# Tuning a minibinder against a bacterial Rrf2 regulator

The target, a bacterial Rrf2 family transcriptional regulator: MLNGMVNQTTRYALQILGYLARSDASLVPHEQIAREIGIPANYLSKILNQLRKSGIVESRKGWGGGSRLLPDAAGRPLLDIVRVFEGDRPAGIPACIFGLPECGDANPCPLHDQWTIIRDSFQTLLCTTMVGDLKRRTVDASREDLGLGGPGSGS

The starting 93-residue minibinder: SKKQKEKNKISLEIFSLVDKFVEVDDDDEEKELIKKLRVAVKKLAKLDPDSERAKITIKLFGEVEKDPVKVWELAYHLSKLYDELKREMEESQ

A model of the two together, with the target as the first chain:
Amino acid sequence: MLNGMVNQTTRYALQILGYLARSDASLVPHEQIAREIGIPANYLSKILNQLRKSGIVESRKGWGGGSRLLPDAAGRPLLDIVRVFEGDRPAGIPACIFGLPECGDANPCPLHDQWTIIRDSFQTLLCTTMVGDLKRRTVDASREDLGLGGPGSGS
Amino acid sequence: SKKQKEKNKISLEIFSLVDKFVEVDDDDEEKELIKKLRVAVKKLAKLDPDSERAKITIKLFGEVEKDPVKVWELAYHLSKLYDELKREMEESQ
Repeated sequence: MLNGMVNQTTRYALQILGYLARSDASLVPHEQIAREIGIPANYLSKILNQLRKSGIVESRKGWGGGSRLLPDAAGRPLLDIVRVFEGDRPAGIPACIFGLPECGDANPCPLHDQWTIIRDSFQTLLCTTMVGDLKRRTVDASREDLGLGGPGSGS
Repeated sequence: SKKQKEKNKISLEIFSLVDKFVEVDDDDEEKELIKKLRVAVKKLAKLDPDSERAKITIKLFGEVEKDPVKVWELAYHLSKLYDELKREMEESQ
């Protein structure tokens, strides 16, 4: 059994941000976002509100309202999004792969060094990928569940 | 049934508390919401200990007590349940 590297809320948030990034700064109605992502409407509202409080989207109520990326959000690293919904450590990237609380550089488990490389590589991905990078579409991608612009299919 | 309606009511109470929890910025309010959630989840556990819905709710709240950011996983679980509960309550009216 493999847990994902980020929780489902984070996956939805990244999918939402990708969709908004591709919508060219237009306000997108929340019903349209919910349909496109396949996310429950009340849950979408909670995620969008948190993204608004974090300075990543703006939302307008009423007729003709919706949400869009703030102009400076495109330069924010994905790590900022992950921290909003995961806190300091993503659930799928524990400090020790065996779950040993005393594991560390001073008292390493047998896999500590290799796990640290994996953790650091994932951290680097989150730090070097920007919200604006989610705008890019993979040419043949049909996988919505990754939210990071999953690989284009070879087709 | 009256017991099913009571189960649905407590589940909606839990949903409302979680909805407030994801909006809270204040540590003292967060602690009060955890106390209220604990009471509501204990009621659910007594009323409906064997259902998968209740087991998942109880387990996820246990994780929230250890780490409040886990409320987002609980909120996701409840968002799916909320649509089902609203349909059931509307059909019973």

The site includes a helical stretch of the target from Asn42 to Lys53, along with residues near Gln8 and Phe85. The binder approaches it mainly with helices 1 and 4. All structures and outcomes here are computed, not measured by experiment.

Each variant is built on the current lead, initially the starting design, and its substitutions carry forward only if it takes the lead.

## 1. E23R and E73D

Problem: Binder Glu23 hydrogen-bonds to target Asn49 and makes a backbone hydrogen bond with Lys53, while binder Glu73 packs and hydrogen-bonds with target Asn7. How does E23R with E73D compare with the current lead?

Solution: It probably matches it. Arg23 keeps only the backbone bond, and Asp73 only the hydrogen bond. Either the lost contacts matter little or the substitutions offset each other.

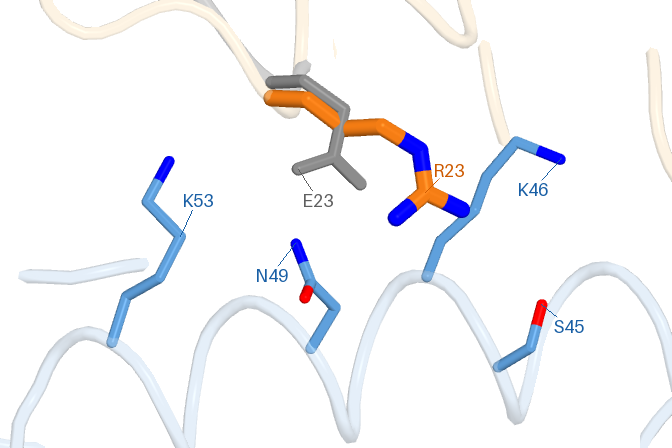
E23R near target Ser45, Lys46, Asn49 and Lys53, with the old side chain gray, the new one orange and target residues blue. The close-ups each come from a single predicted structure, whose polar contacts are dashed; the text follows the consensus of the predictions, so the two can differ.

## 2. W72F

Problem: Binder Trp72, on helix 4, packs against target Thr9, Lys46, Ile47, Gln50 and Phe85. Should W72F be considered a gain-of-binding variant?

Solution: No, it is predicted to lose binding, and its placement becomes uncertain. A single ring probably cannot fill the space that tryptophan's two rings cover.

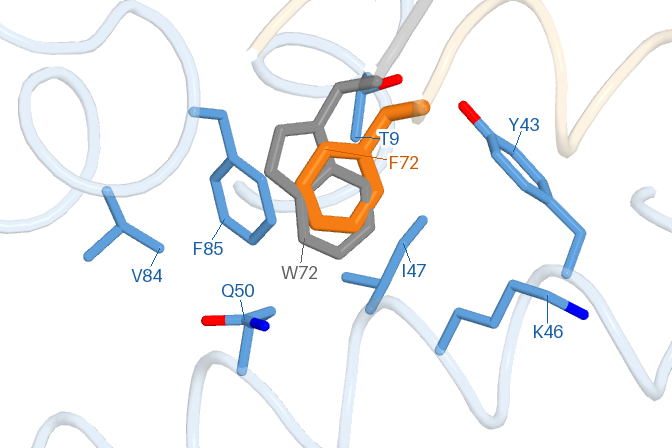
W72F among target Thr9, Lys46, Ile47, Gln50 and Phe85.

## 3. E23Q and S79N

Problem: Binder Glu23 bonds with target Asn49 and Lys53, and binder Ser79 rests on target Tyr43. After E23Q and S79N, how well does the design bind?

Solution: Probably less well than before, with no reliable docking. Removing a charge near Lys53 or crowding Tyr43 could each be responsible.

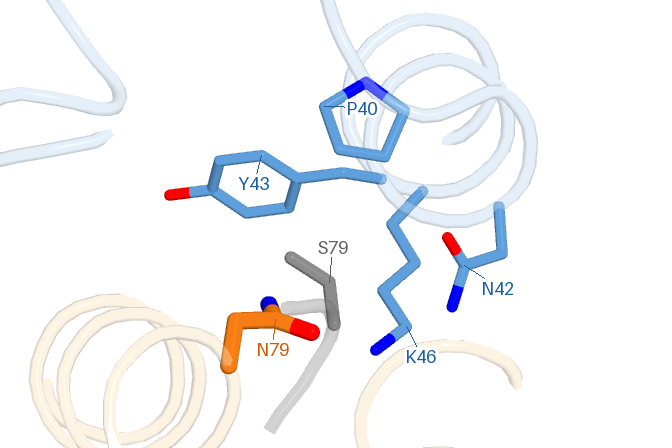
S79N beside target Pro40, Asn42, Tyr43 and Lys46.

## 4. V22H

Problem: Binder Val22, on helix 1, packs against target Lys46. How does V22H compare with the current lead in predicted affinity?

Solution: It falls short, and no clear binding arrangement emerges. Valine's compact hydrocarbon likely suits lysine's aliphatic stem better than a larger, polar ring does.

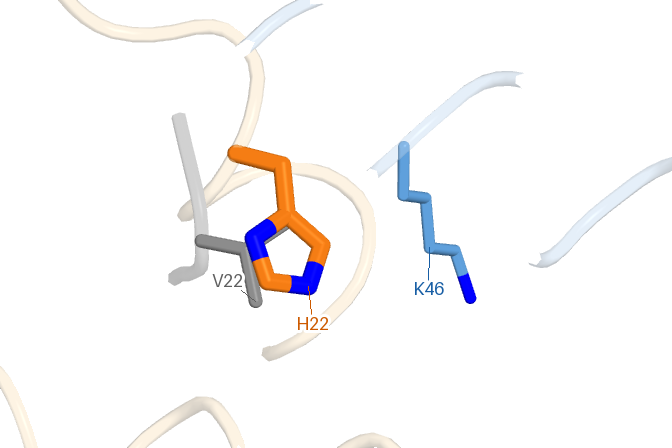
V22H next to target Lys46.

## 5. D19T

Problem: Binder Asp19, also on helix 1, packs against target Lys46 and forms a salt bridge with it. Which should bind more strongly, D19T or the current lead?

Solution: The current lead is predicted to be stronger, and the variant's position is unresolved. Threonine is neutral, so losing the salt bridge is a plausible cause.

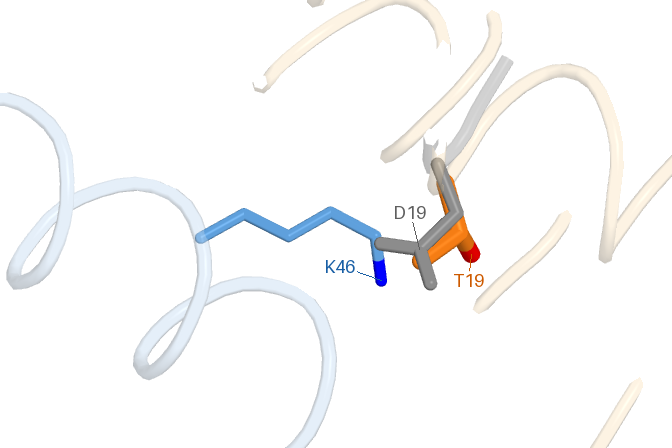
D19T next to target Lys46.

## 6. D19N

Problem: D19N turns that same binder partner of target Lys46 into an amide. True or false: predicted binding changes very little?

Solution: False; it deteriorates, again without a dependable pose. Asparagine nearly reproduces aspartate's shape, which suggests that the charge matters in this arrangement.

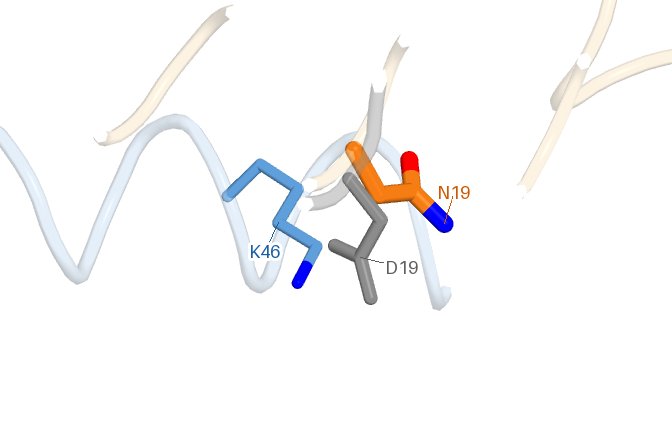
D19N next to target Lys46.

## 7. Y76W

Problem: Binder Tyr76, on helix 4, lies against target Gln8, Tyr12 and Tyr43. How does Y76W measure up to the current lead?

Solution: It probably performs about equally. Trp76 keeps those partners and also reaches target Ile39 and Pro40. The patch seems to accept a larger aromatic without rewarding it.

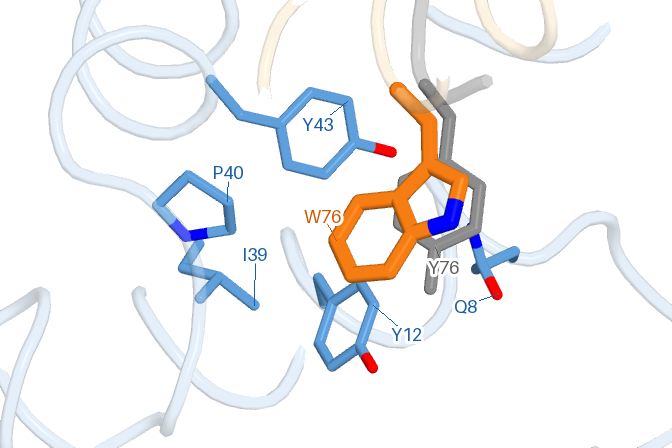
Y76W among target Gln8, Tyr12, Ile39, Pro40 and Tyr43.

## 8. V69N and Y76R

Problem: Binder Val69 packs against target Glu86 and Gly87, and binder Tyr76 against target Gln8, Tyr12 and Tyr43. Does V69N with Y76R count as a gain of binding?

Solution: No, the prediction is a loss, and the complex cannot be modelled with confidence. Both substitutions trade hydrophobic surface for polar groups, so either could be the cause.

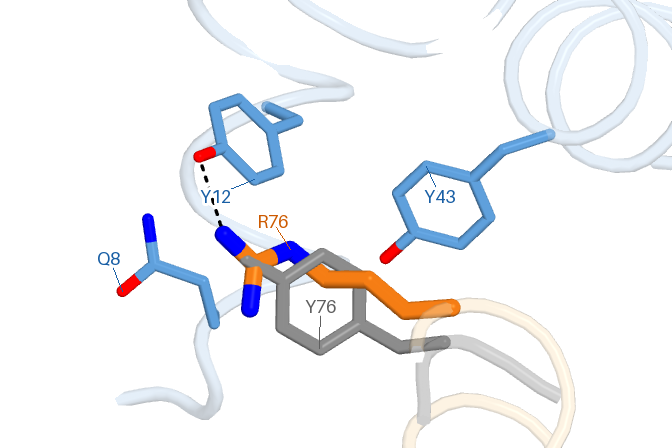
Y76R near target Gln8, Tyr12 and Tyr43.

## 9. E73D

Problem: Binder Glu73, on helix 4, packs and hydrogen-bonds with target Asn7. After E73D alone, how well does the design bind?

Solution: Probably better than before, and it becomes the current lead. Asp73 only grazes target Gln8, but binder Val22 gains a backbone hydrogen bond with target Gln50, and binder Tyr76 and Lys80 reach target Pro40. The shorter side chain may let the binder settle differently. In hindsight, E23R may have cancelled this benefit in variant 1.

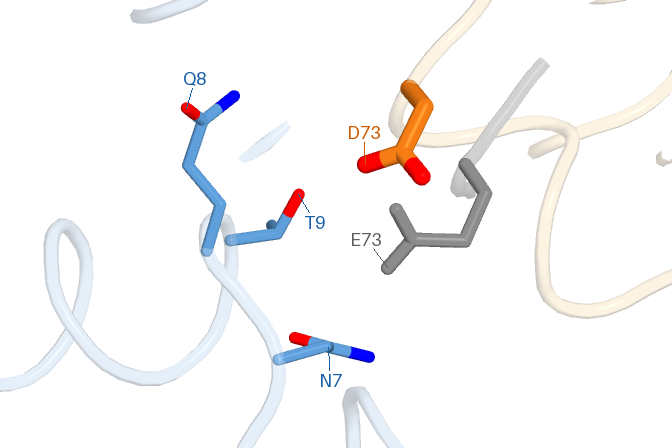
E73D near target Asn7, Gln8 and Thr9.

## 10. E6L and V69Y

Problem: Binder Glu6 makes no lasting target contact, and binder Val69 now just brushes target Asn7, Phe85, Glu86 and Arg89. How does E6L with V69Y compare in predicted affinity?

Solution: It outperforms the current lead and replaces it. Leu6 stays out of contact, while Tyr69 packs against target Phe85, Glu86 and Gly87. The ring's greater reach is a plausible explanation, though neither substitution is tested alone.

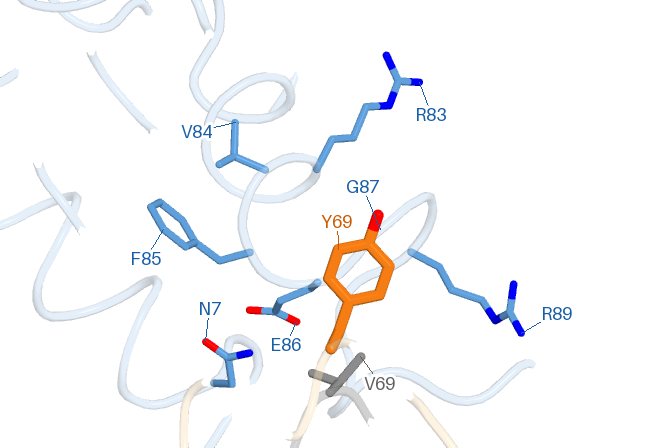
V69Y beside target Phe85, Glu86, Gly87 and Arg89.

## 11. E23D and Y76K

Problem: Binder Glu23 now adds a salt bridge with target Lys53 to its hydrogen bonds, and binder Tyr76 packs against target Gln8, Tyr12, Pro40 and Tyr43. Which looks stronger, E23D with Y76K or the current lead?

Solution: The current lead, by a wide predicted margin; the variant finds no convincing pose. Aspartate may be too short for its partners, and lysine lacks an aromatic face, but their effects cannot be separated.

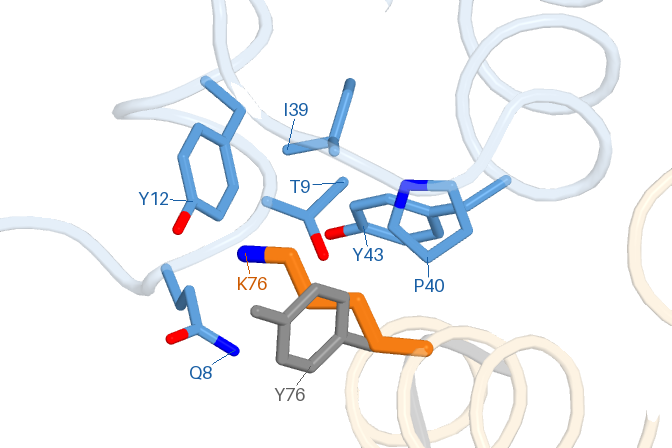
Y76K, laid onto the earlier design's pose, near target Gln8, Tyr12, Pro40 and Tyr43.

## 12. E23G

Problem: Binder Glu23, on helix 1, engages target Asn49 and Lys53. True or false: E23G leaves predicted binding nearly unchanged?

Solution: False; it weakens. Gly23 retains only the backbone bond with Lys53. Binder Val22 also loses its bond with target Gln50, and binder Tyr76 and Lys80 leave target Pro40. Glutamate's side chain probably helps hold the wider interface in position.

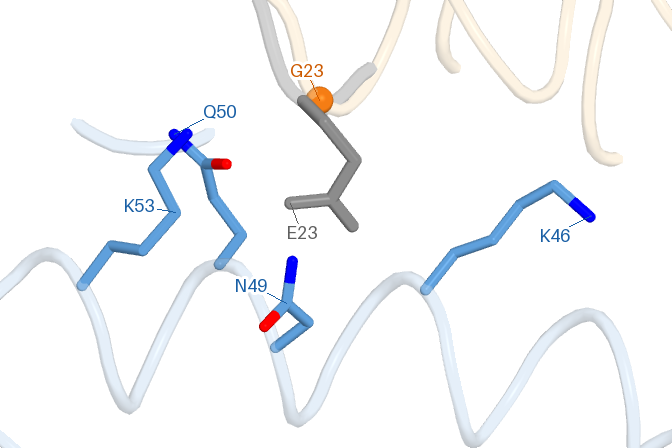
E23G near target Lys46, Asn49, Gln50 and Lys53.

## 13. K35R

Problem: Binder Lys35, on helix 2, has no persistent contact with the target. How does K35R fare against the current lead?

Solution: It probably matches it. Arg35 keeps the positive charge and likewise stays clear of the target, so little change is unsurprising.

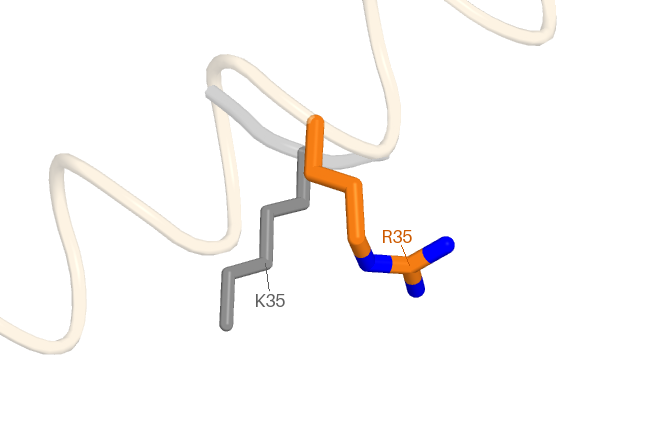
K35R, with no target residue close enough to draw.

## 14. A75V and Y76Q

Problem: Binder Ala75 lightly touches target Tyr43 and Lys46, while binder Tyr76 covers target Gln8, Tyr12, Pro40 and Tyr43. Is A75V with Y76Q a gain-of-binding variant?

Solution: No, a large loss is predicted. Val75 packs against Tyr43 and Lys46, but binder Val22 loses its packing on Lys46. Gln76 hydrogen-bonds to Gln8 and packs against it and Tyr43, giving up Tyr12 and Pro40. Lost aromatic coverage, crowding by valine, or both may outweigh the new contacts.

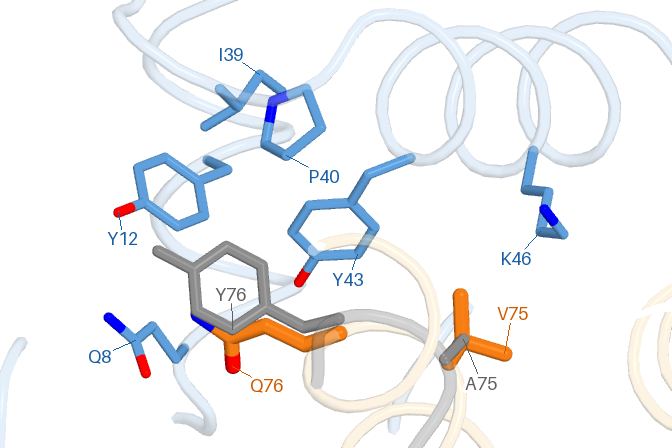
Y76Q and A75V near target Gln8, Tyr12, Pro40, Tyr43 and Lys46.

## 15. D19E and W72Y

Problem: Binder Asp19 forms a salt bridge with target Lys46, and binder Trp72 sits among target Thr9, Lys46, Ile47, Gln50 and Phe85. After D19E and W72Y, how well does the design bind?

Solution: Probably far less well, and its docking is uncertain. The result echoes W72F, another single ring at this position, although the longer acid at 19 may contribute too.

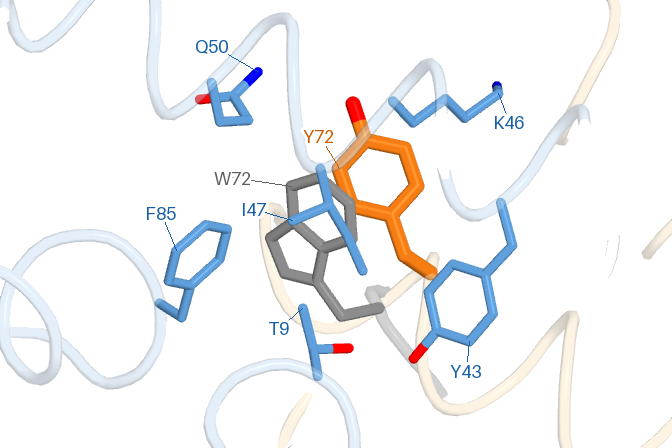
W72Y among target Thr9, Lys46, Ile47, Gln50 and Phe85.

## 16. G62P

Problem: Binder Gly62, in helix 3, makes no regular contact with the target. How does G62P compare with the current lead in predicted affinity?

Solution: It comes out ahead and takes the lead. Pro62 makes no steady contact either, but the pose shifts. Binder Val18 replaces Phe15 against target Asn42, and binder Phe21 gains packing and a backbone hydrogen bond with target Lys46. Binder Asp19 loses its salt bridge, and Val22 its bond with target Gln50. Proline may reshape the helix bundle, though the contacts alone do not explain the gain.

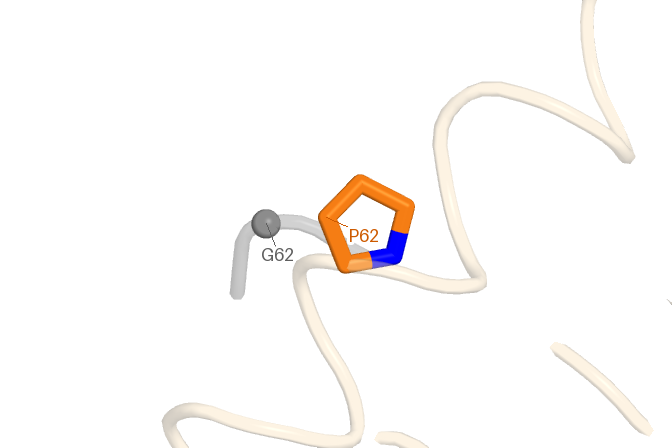
G62P, with no target residue near enough to show.

## 17. D25N and Y69R

Problem: Binder Asp25, in a loop, hydrogen-bonds with target Asn49, forms a salt bridge with Arg52, and meets Lys53 through packing and a backbone bond. Binder Tyr69 lies on target Phe85, Glu86 and Gly87. Which should bind more strongly, D25N with Y69R or the current lead?

Solution: Neither; they are predicted to be about equivalent. Asn25 loses only the salt bridge. Arg69 packs against Glu86 and hydrogen-bonds to the backbone of target Glu86 and Arg89, which may compensate for the lost contacts.

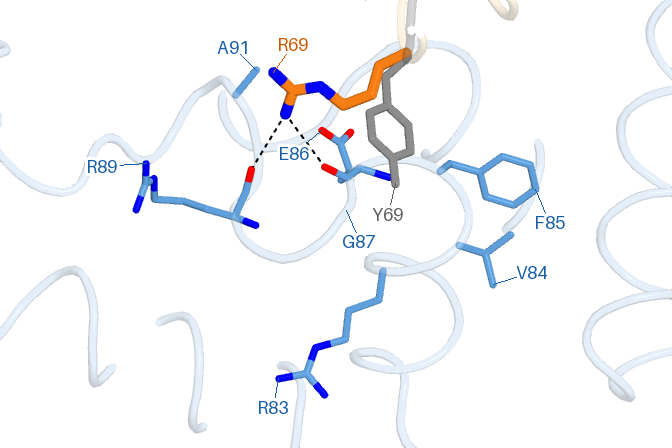
Y69R beside target Phe85, Glu86, Gly87 and Arg89.

## 18. Y69F

Problem: Binder Tyr69 rests against target Phe85, Glu86 and Gly87. True or false: Y69F changes predicted binding very little?

Solution: True. Phe69 keeps the same partners, so tyrosine's hydroxyl appears dispensable.

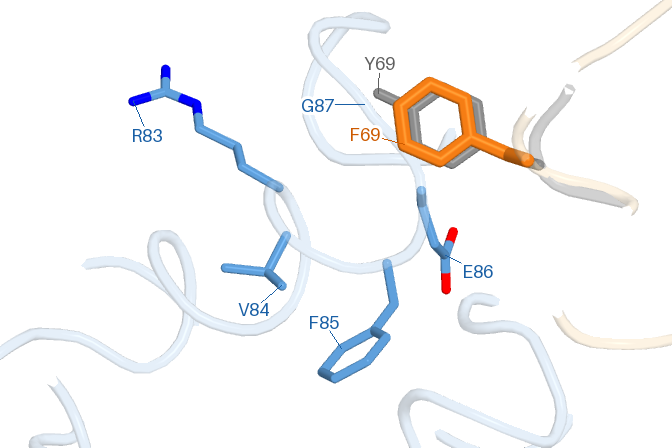
Y69F beside target Phe85, Glu86 and Gly87.

## What this target wants

The best design is variant 16, which carries E6L, G62P, V69Y and E73D. Its interface is modelled with confidence, and it is predicted to bind far better than the starting design.

Its sequence: SKKQKLKNKISLEIFSLVDKFVEVDDDDEEKELIKKLRVAVKKLAKLDPDSERAKITIKLFPEVEKDPYKVWDLAYHLSKLYDELKREMEESQ

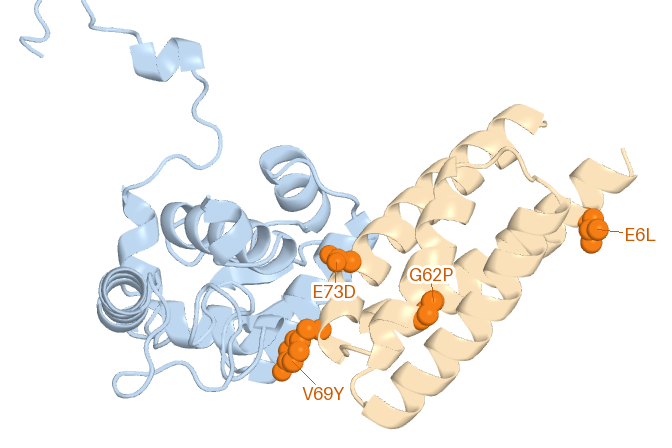
The final complex, with the target pale blue, the binder pale orange and side chains that differ from the start as orange spheres.

On binder helix 4, the predictions favor tryptophan at 72, between target Thr9, Lys46, Ile47, Gln50 and Phe85, and a large aromatic at 76, against target Pro40 and Tyr43. The small Ala75 and Ser79 also sit against Tyr43. Position 69 accepts tyrosine or phenylalanine over target Phe85 to Gly87, and perhaps arginine, while 73 does better with aspartate than glutamate.

Around helix 1, they favor compact hydrophobic packing from binder Val22, joined by Val18 and Phe21 along target Asn42 to Lys46. Acids meet the target's positive charges: in the final model, binder Glu23 pairs with Lys61, Asp25 with Arg52, and Glu30 with Lys46, though the charge at 25 may be optional. Asp19 seems important in the starting pose but loses its salt bridge once proline at 62 shifts the binder.

The predictions argue against single rings at 72, histidine at 22, glycine at 23 and, in the starting pose, neutral residues at 19. Arginine, lysine and glutamine at 76 also look best avoided, although each is tested only alongside another substitution.